The target is a DUF3168 domain-containing protein from Pseudoxanthomonas.

Target sequence: MFPPIYQLVAADAACKAVLGTPPRCYFGLAEENAARPYVVWHLAGGSPENLLDGPPPHDHFAGQVDIVADDQTSYIAAVTAVRAALERVGNVTSYNPGGKNAETGRLEYSFDAEFHVTR

Starting minibinder sequence: SRIMRLARKIYRVLGKIVPAYNNEGAILFGMVVRDLMKTSKSLRDFKRQIIIYARKFIVKFKDDPDFVNALNEIIRIVDGFH

Structure prediction before any mutation:
């Protein structure tokens, strides 16, 4: 069983207000020109061979969440809403407020989280 | 980068079936894509490895037609990407 990251974001009112309906919440990577703010999420895994042939994932997962915004107001709103929504089932273990990306001019925030999936 | 552009196309295909998050194969394959982005030495190597794992996942998840269709689309995208 995988953490329901997209469902948590999609069901959360504050997330919908800032990310849209359906939310701009993407697995793996977003399109280069995706509207902001948006969220990208990943799960950490083993090598490709372990993912193909290994045992099913266990009860907890390490994830990384990236948030990208055009301005400070939407940045704070998106970070606050997404972290709150995911903390219902996970724990933020580290974060990087990132700041402005010099190439794009966009604001970036990343955090790592642990998710525990109950049986 | 060109690997990054190809990876975006791959994740777009997977994303069509991952939002329901009941597709285990798509999530696992997405984790493979992330690892291959980090470890591949060139676009050619990345393309080759993606196709190898896509075909292996088709065999393993043969009873999941939505995922098999997504993997076949990914193979077509990768074959045509330069």
């Amino acid at each position: 069983m995988f953490p329901p990251i997209y469902q948590l974001v999609a069901a959360d009112a504050a997330c919908k207000a800032v990310l849209g309906t359906p939310p701009r919440c993407y697995f793996g990577l977003a399109e280069e020109n995706a509207a902001r703010p948006y969220v990208v999420w990943h799960l950490a895994g083993g090598s490709p061979e372990n993912l193909l042939d290994g045992p099913p994932p266990h009860d907890h997962f390490a994830g990384q969440v990236d948030i990208v915004a055009d301005d400070q107001t939407s940045y704070i709103a998106a970070v606050t809403a997404v972290r709150a929504a995911l903390e219902r089932v996970g724990n933020v273990t580290s974060y990087n407020p990132g700041g402005k990306n010099a190439e794009t001019g966009r604001l970036e925030y990343s955090f790592d989280a642990e998710f525990h999936v109950t049986r | 980068s060109r690997i990054m552009r190809l990876a975006r196309k791959i994740y777009r295909v997977l994303g069509k079936i991952v939002p329901a998050y009941n597709n285990e194969g798509a999530i696992l394959f997405g984790m493979v894509v992330r690892d291959l982005m980090k470890t591949s030495k060139s676009l050619r190597d990345f393309k080759r490895q993606i196709i190898i794992y896509a075909r292996k996942f088709i065999v393993k998840f043969k009873d999941d037609p939505d995922f098999v269709n997504a993997l076949n689309e990914i193979i077509r995208i990768v074959d045509g990407f330069h």

All structures and binding outcomes described here come from computation rather than measurement.

The first design mutates the binder from A to N at position 20 and R to S at position 34, and is predicted to weaken binding greatly. In the starting binder, R34 on helix 2 rests against target H42 and hydrogen bonds to it and to Q64, while A20 on helix 1 only grazes target Q7. Serine is probably too short to replace arginine, but the mutant has no reliably modelled complex to confirm this. The starting sequence remains the working design.

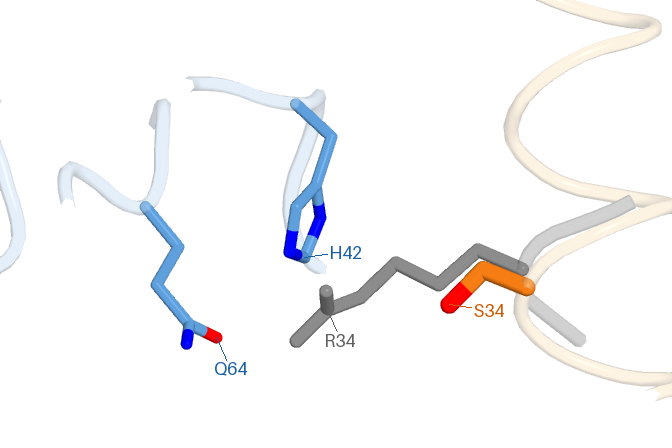
R to S at binder position 34, with the old side chain in gray, the new one in orange, and target H42 and Q64 in blue. Each close-up shows one of several predicted models, with close polar atoms joined by dashes; the description keeps to bonds found in a majority of the models.

With R to H at position 34 and D to T at position 35, predicted binding is essentially unchanged. Histidine still lies against target H42, without arginine's hydrogen bonds. Threonine keeps the contact with target P48 and adds a hydrogen bond to the G46 backbone, while binder Y53 and K60 let go of target L52. Gains and losses may cancel, and neither mutation is kept.

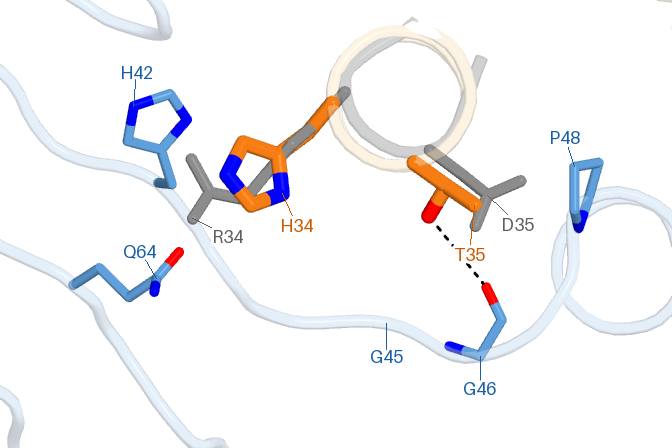
R to H at position 34 and D to T at position 35, with target H42, G45, G46, P48 and Q64.

Combining L to M at position 28 with Y to H at position 53 is predicted to weaken binding. On helix 2, methionine preserves leucine's contact with target F2 and also reaches L51. On helix 3, however, tyrosine covers target P48, E49 and L52 and hydrogen bonds to E49, whereas the smaller histidine makes no lasting contact. The salt bridge from binder K56 to target E49 also disappears, making position 53 the likelier cause.

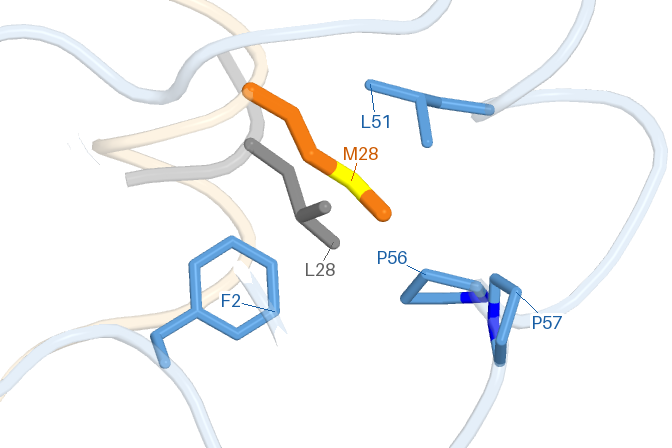
L to M at position 28, beside target F2, L51, P56 and P57.

The next design carries A to G at position 20 and V to I at position 32, a pair predicted to weaken binding substantially. Valine on helix 2 touches target P48 and L51, but the bulkier isoleucine retains only P48. Glycine gives up a marginal contact with target Q7, and the neighbouring binder P19 loses its backbone hydrogen bond to that residue. Added flexibility may loosen the end of helix 1, although the effects of the mutations cannot be separated.

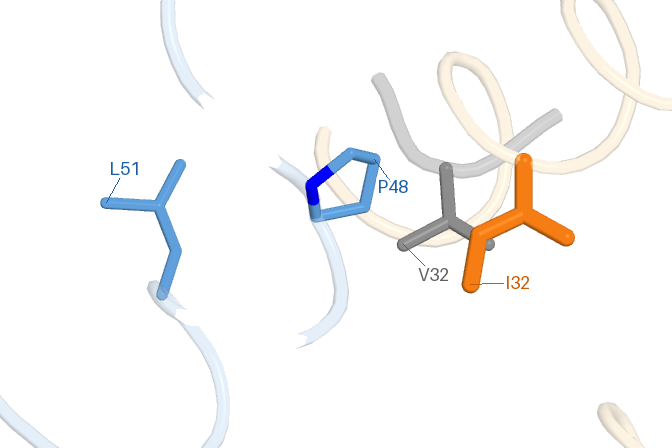
V to I at position 32, with target P48 and L51.

Mutating P to T at position 19 and G to I at position 30 is predicted to weaken binding sharply. Threonine stays against target Y6 but lacks proline's backbone hydrogen bond to Q7, which binder V18 now makes. Isoleucine on helix 2 presses on target F27, which glycine hardly reaches, while binder Y11 loses F27 and binder V18 loses target W41. The added bulk may crowd helix 1 away from this aromatic patch.

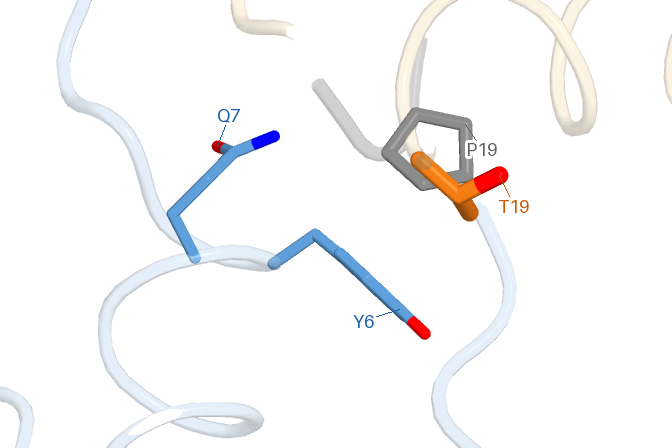
P to T at position 19, next to target Y6 and Q7.

For L to N at position 14 together with I to V at position 27, the prediction is much weaker binding. In the working design, L14 sits at the edge of target F27 and I27 leans on target F2. Both mutations remove hydrophobic surface, which could disturb the interface or the binder's own fold. No dependable bound arrangement emerges, so the cause stays uncertain.

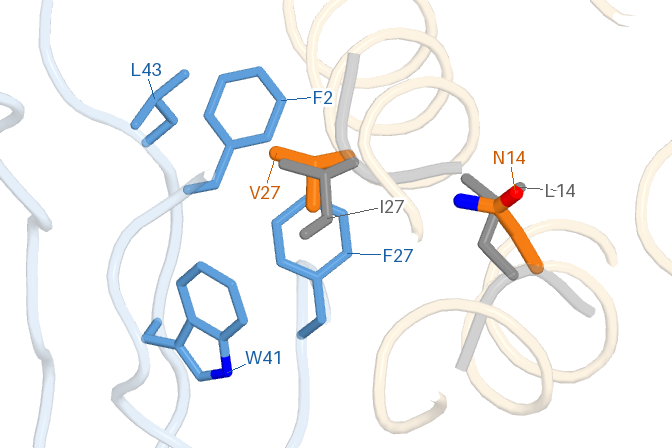
I to V at position 27 and L to N at position 14, with target F2, F27, W41 and L43.

A design with Y to Q at position 21 and M to K at position 37 is predicted to weaken binding. The loop residue Y21 merely brushes target Q7, and glutamine makes no persistent contact. At position 37 on helix 2, either side chain only skims target L29. Contacts elsewhere are both gained and lost, and offer no clear explanation.

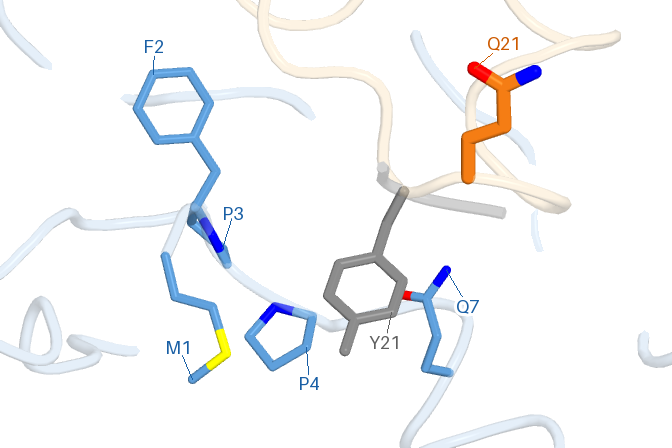
Y to Q at position 21, near target M1, F2, P3, P4 and Q7.

Introducing A to I at position 7 and R to L at position 34 is predicted to weaken binding severely. Leucine cannot supply arginine's side-chain hydrogen bonds to target H42 and Q64, and isoleucine adds bulk to helix 1 where alanine just reaches target L29. Either could be responsible, since the mutant cannot be placed on the target with any certainty.

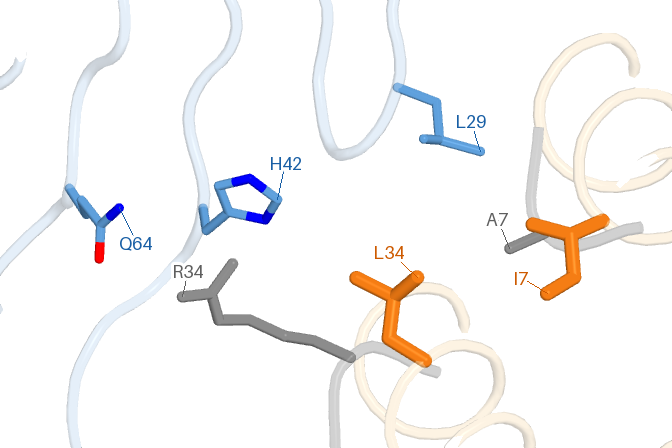
R to L at position 34 and A to I at position 7, with target L29, H42 and Q64.

The mutations R to K at position 8 and A to H at position 20 are together predicted to weaken binding. From helix 1, R8 lies along target L29 and E32 and hydrogen bonds to the A30 backbone. Lysine keeps the charge but only the L29 contact, suggesting that the reach and hydrogen bonding of the guanidinium group matter. Histidine at position 20 finds no stable partner on the target and may also contribute.

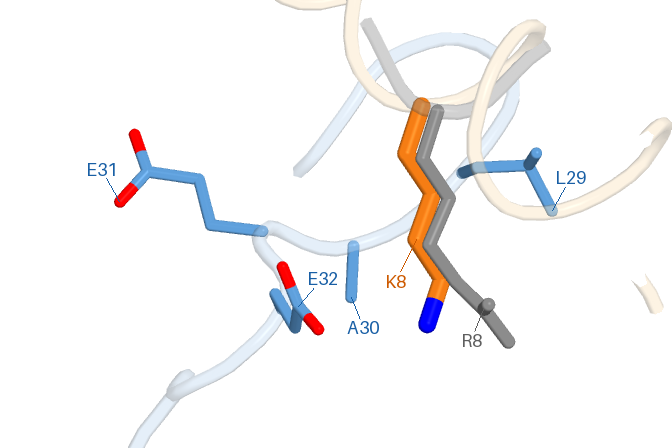
R to K at position 8, alongside target L29, A30, E31 and E32.

When R to Q at position 12 accompanies G to A at position 30, binding is predicted to weaken greatly. Neutral glutamine cannot reproduce the salt bridge from R12 on helix 1 to target E31. Alanine adds a methyl group near target F27, where space may be tight. Without a trustworthy model of this complex, both explanations remain inferences.

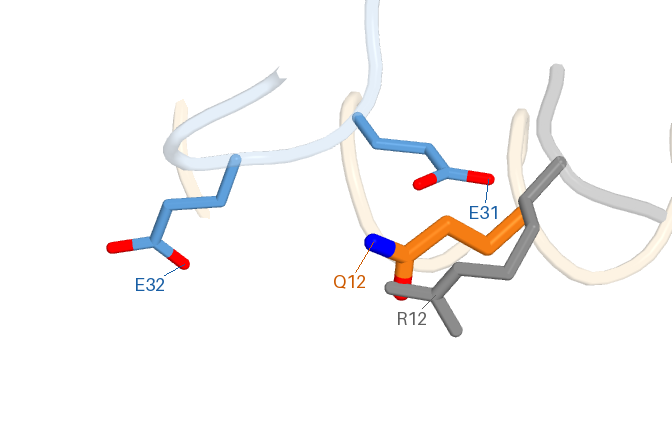
R to Q at position 12, with target E31 and E32.

Pairing D to Q at position 35 with F to M at position 57 leaves predicted binding about the same. Glutamine maintains the contact with target P48 and adds a hydrogen bond to the G45 backbone, while methionine on helix 3 takes over phenylalanine's hydrophobic contact with target L52. Both positions appear to tolerate some variation, and the working design stays as it is.

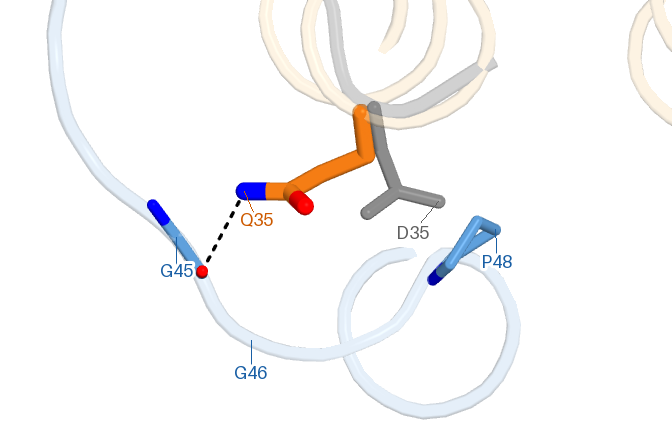
D to Q at position 35, beside target G45, G46 and P48.

Changing M to L at position 4 and Y to N at position 21 has no appreciable effect on predicted binding. Leucine on helix 1 meets target L29 as methionine does, and asparagine, like tyrosine, scarcely reaches target Q7. Elsewhere, binder L14 gains target F27 while binder R34 loses its hydrogen bond to target Q64, among other shifts that seem to balance. Neither mutation is retained.

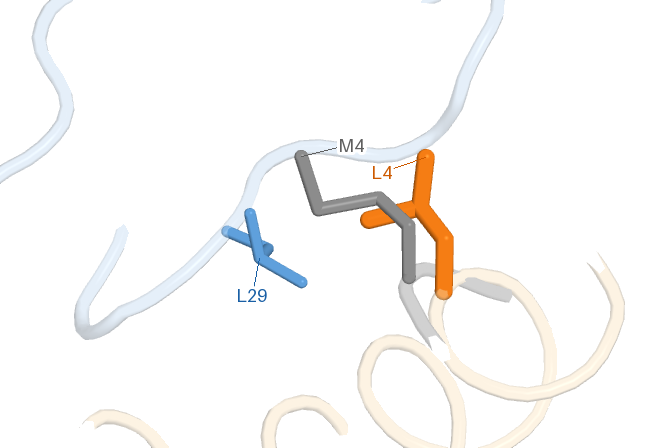
M to L at position 4, with target L29.

A design with M to R at position 4 and D to S at position 35 is predicted to strengthen binding. Arginine keeps the contact with target L29, and serine that with target P48. Binder E24 and L28 now reach target P55, and L28 also target G54, although binder Y53 loses target L52. Both mutations make the binder more positive, which may suit a surface bearing E31, E32 and E49, but neither is tested alone. This becomes the working design.

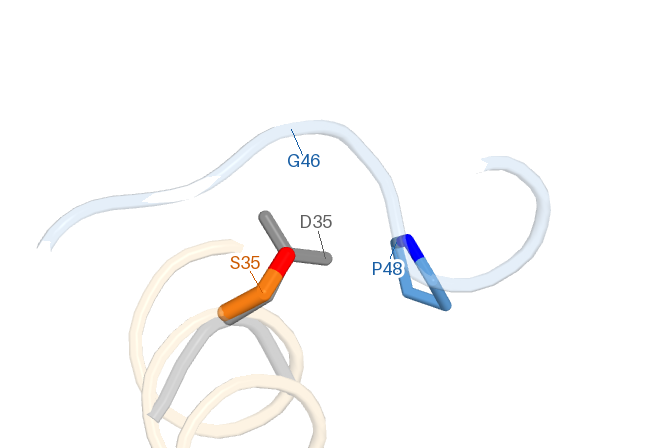
D to S at position 35, near target G46 and P48.

On this background, V to T at position 18 and L to V at position 28 are predicted to weaken binding considerably. Binder V18 nestles against target F27 and W41, whereas threonine, similar in shape but polar, holds neither. The adjacent binder P19 also loses target Y6 and Q7. Valine at position 28 keeps target F2 and P55 and exchanges G54 for L51, so a hydroxyl facing the aromatic patch is the more plausible problem.

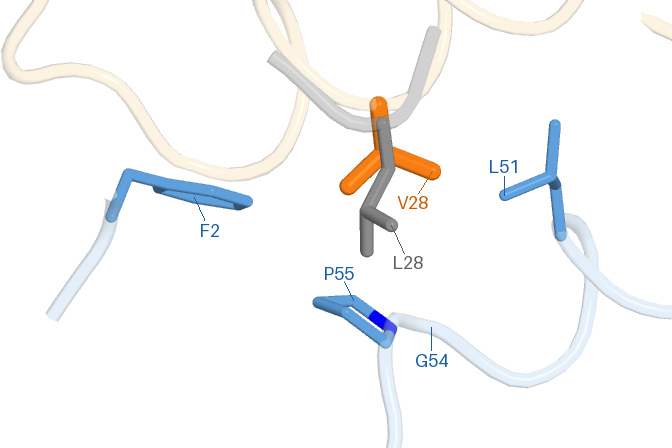
L to V at position 28, with target F2, L51, G54 and P55.

Substituting R to P at position 8 and L to H at position 28 is predicted to weaken binding. Proline still touches target L29, A30 and E31, but cannot donate arginine's hydrogen bond to the A30 backbone and may distort helix 1. Histidine hydrogen bonds to the backbone of target L51 at the expense of leucine's contacts with F2, G54 and P55. Either loss could account for the result.

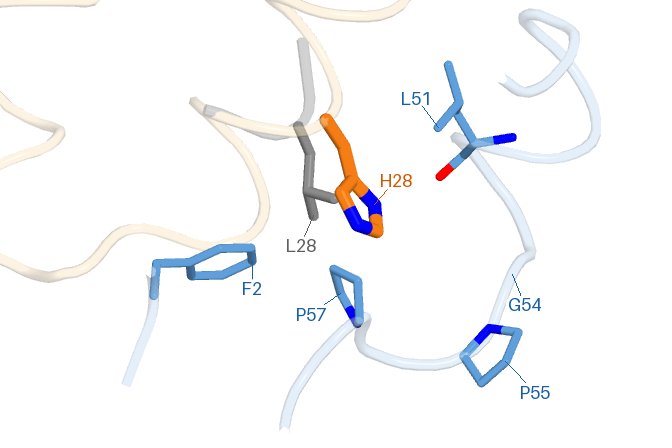
L to H at position 28, among target F2, L51, G54, P55 and P57.

Mutating P to N at position 19 and F to L at position 67 is predicted to strengthen binding. Asparagine preserves both the contact with target Y6 and the backbone hydrogen bond to Q7. Nearby, binder V18 gains a backbone hydrogen bond to target Q7, and binder L14 and N22 settle against target F27 and P4, respectively, though the contacts with target G54 and P55 lapse. Asparagine may let the end of helix 1 fit more closely. Position 67 on helix 4 has no sustained target contact with either side chain, but could act through the fold. Both mutations are kept.

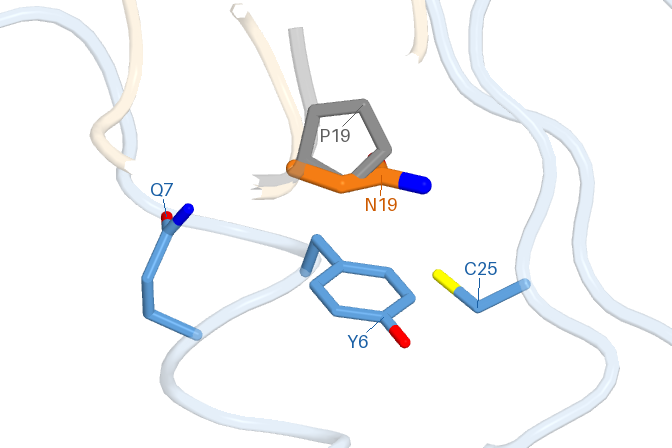
P to N at position 19, with target Y6, Q7 and C25.

This design is the best overall and is predicted to bind far more strongly than the starting binder. It carries M to R at position 4, P to N at position 19, D to S at position 35 and F to L at position 67.

Final sequence: SRIRRLARKIYRVLGKIVNAYNNEGAILFGMVVRSLMKTSKSLRDFKRQIIIYARKFIVKFKDDPDLVNALNEIIRIVDGFH

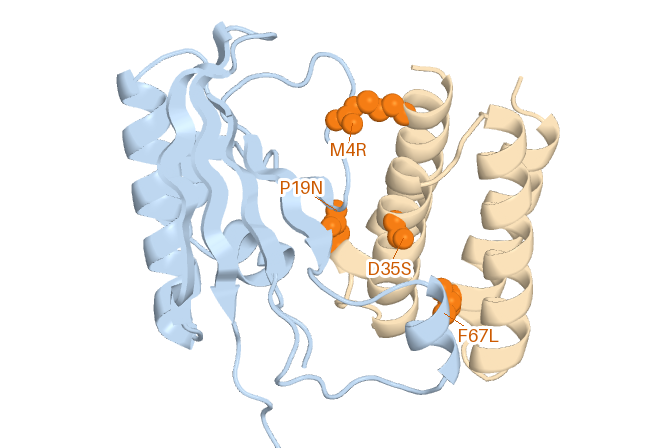
The final complex, with the target in pale blue, the binder in pale orange, and side chains that differ from the start as orange spheres.

The predictions favor a binder that covers the target's hydrophobic patches and surrounds them with specific polar contacts, although paired mutations make each assignment tentative. Binder Y11, L14, V18 and I27 provide aromatic or aliphatic surface for the region around target F27 and W41. Leucine at position 28 suits target F2, and binder M31 spans target L43, L51 and F61. Target P48 and L52 are served by valine at position 32, tyrosine at 53, and a hydrophobic residue such as phenylalanine or methionine at 57.

Among polar contacts, the predictions favor arginine at position 8 for the target A30 backbone, arginine at 12 for target E31, and arginine or histidine at 34 for target H42. Asparagine at 19, with its backbone bonded to target Q7, belongs to the preferred combination, as do arginine at 4, serine at 35 and leucine at 67. The changes to avoid are polar residues at 14 or 18, enlargement of glycine at 30, and smaller side chains at 27 or 53. Every replacement tried at 20 or 28 also belongs to a design with weaker predicted binding, so alanine and leucine remain the safer choices there.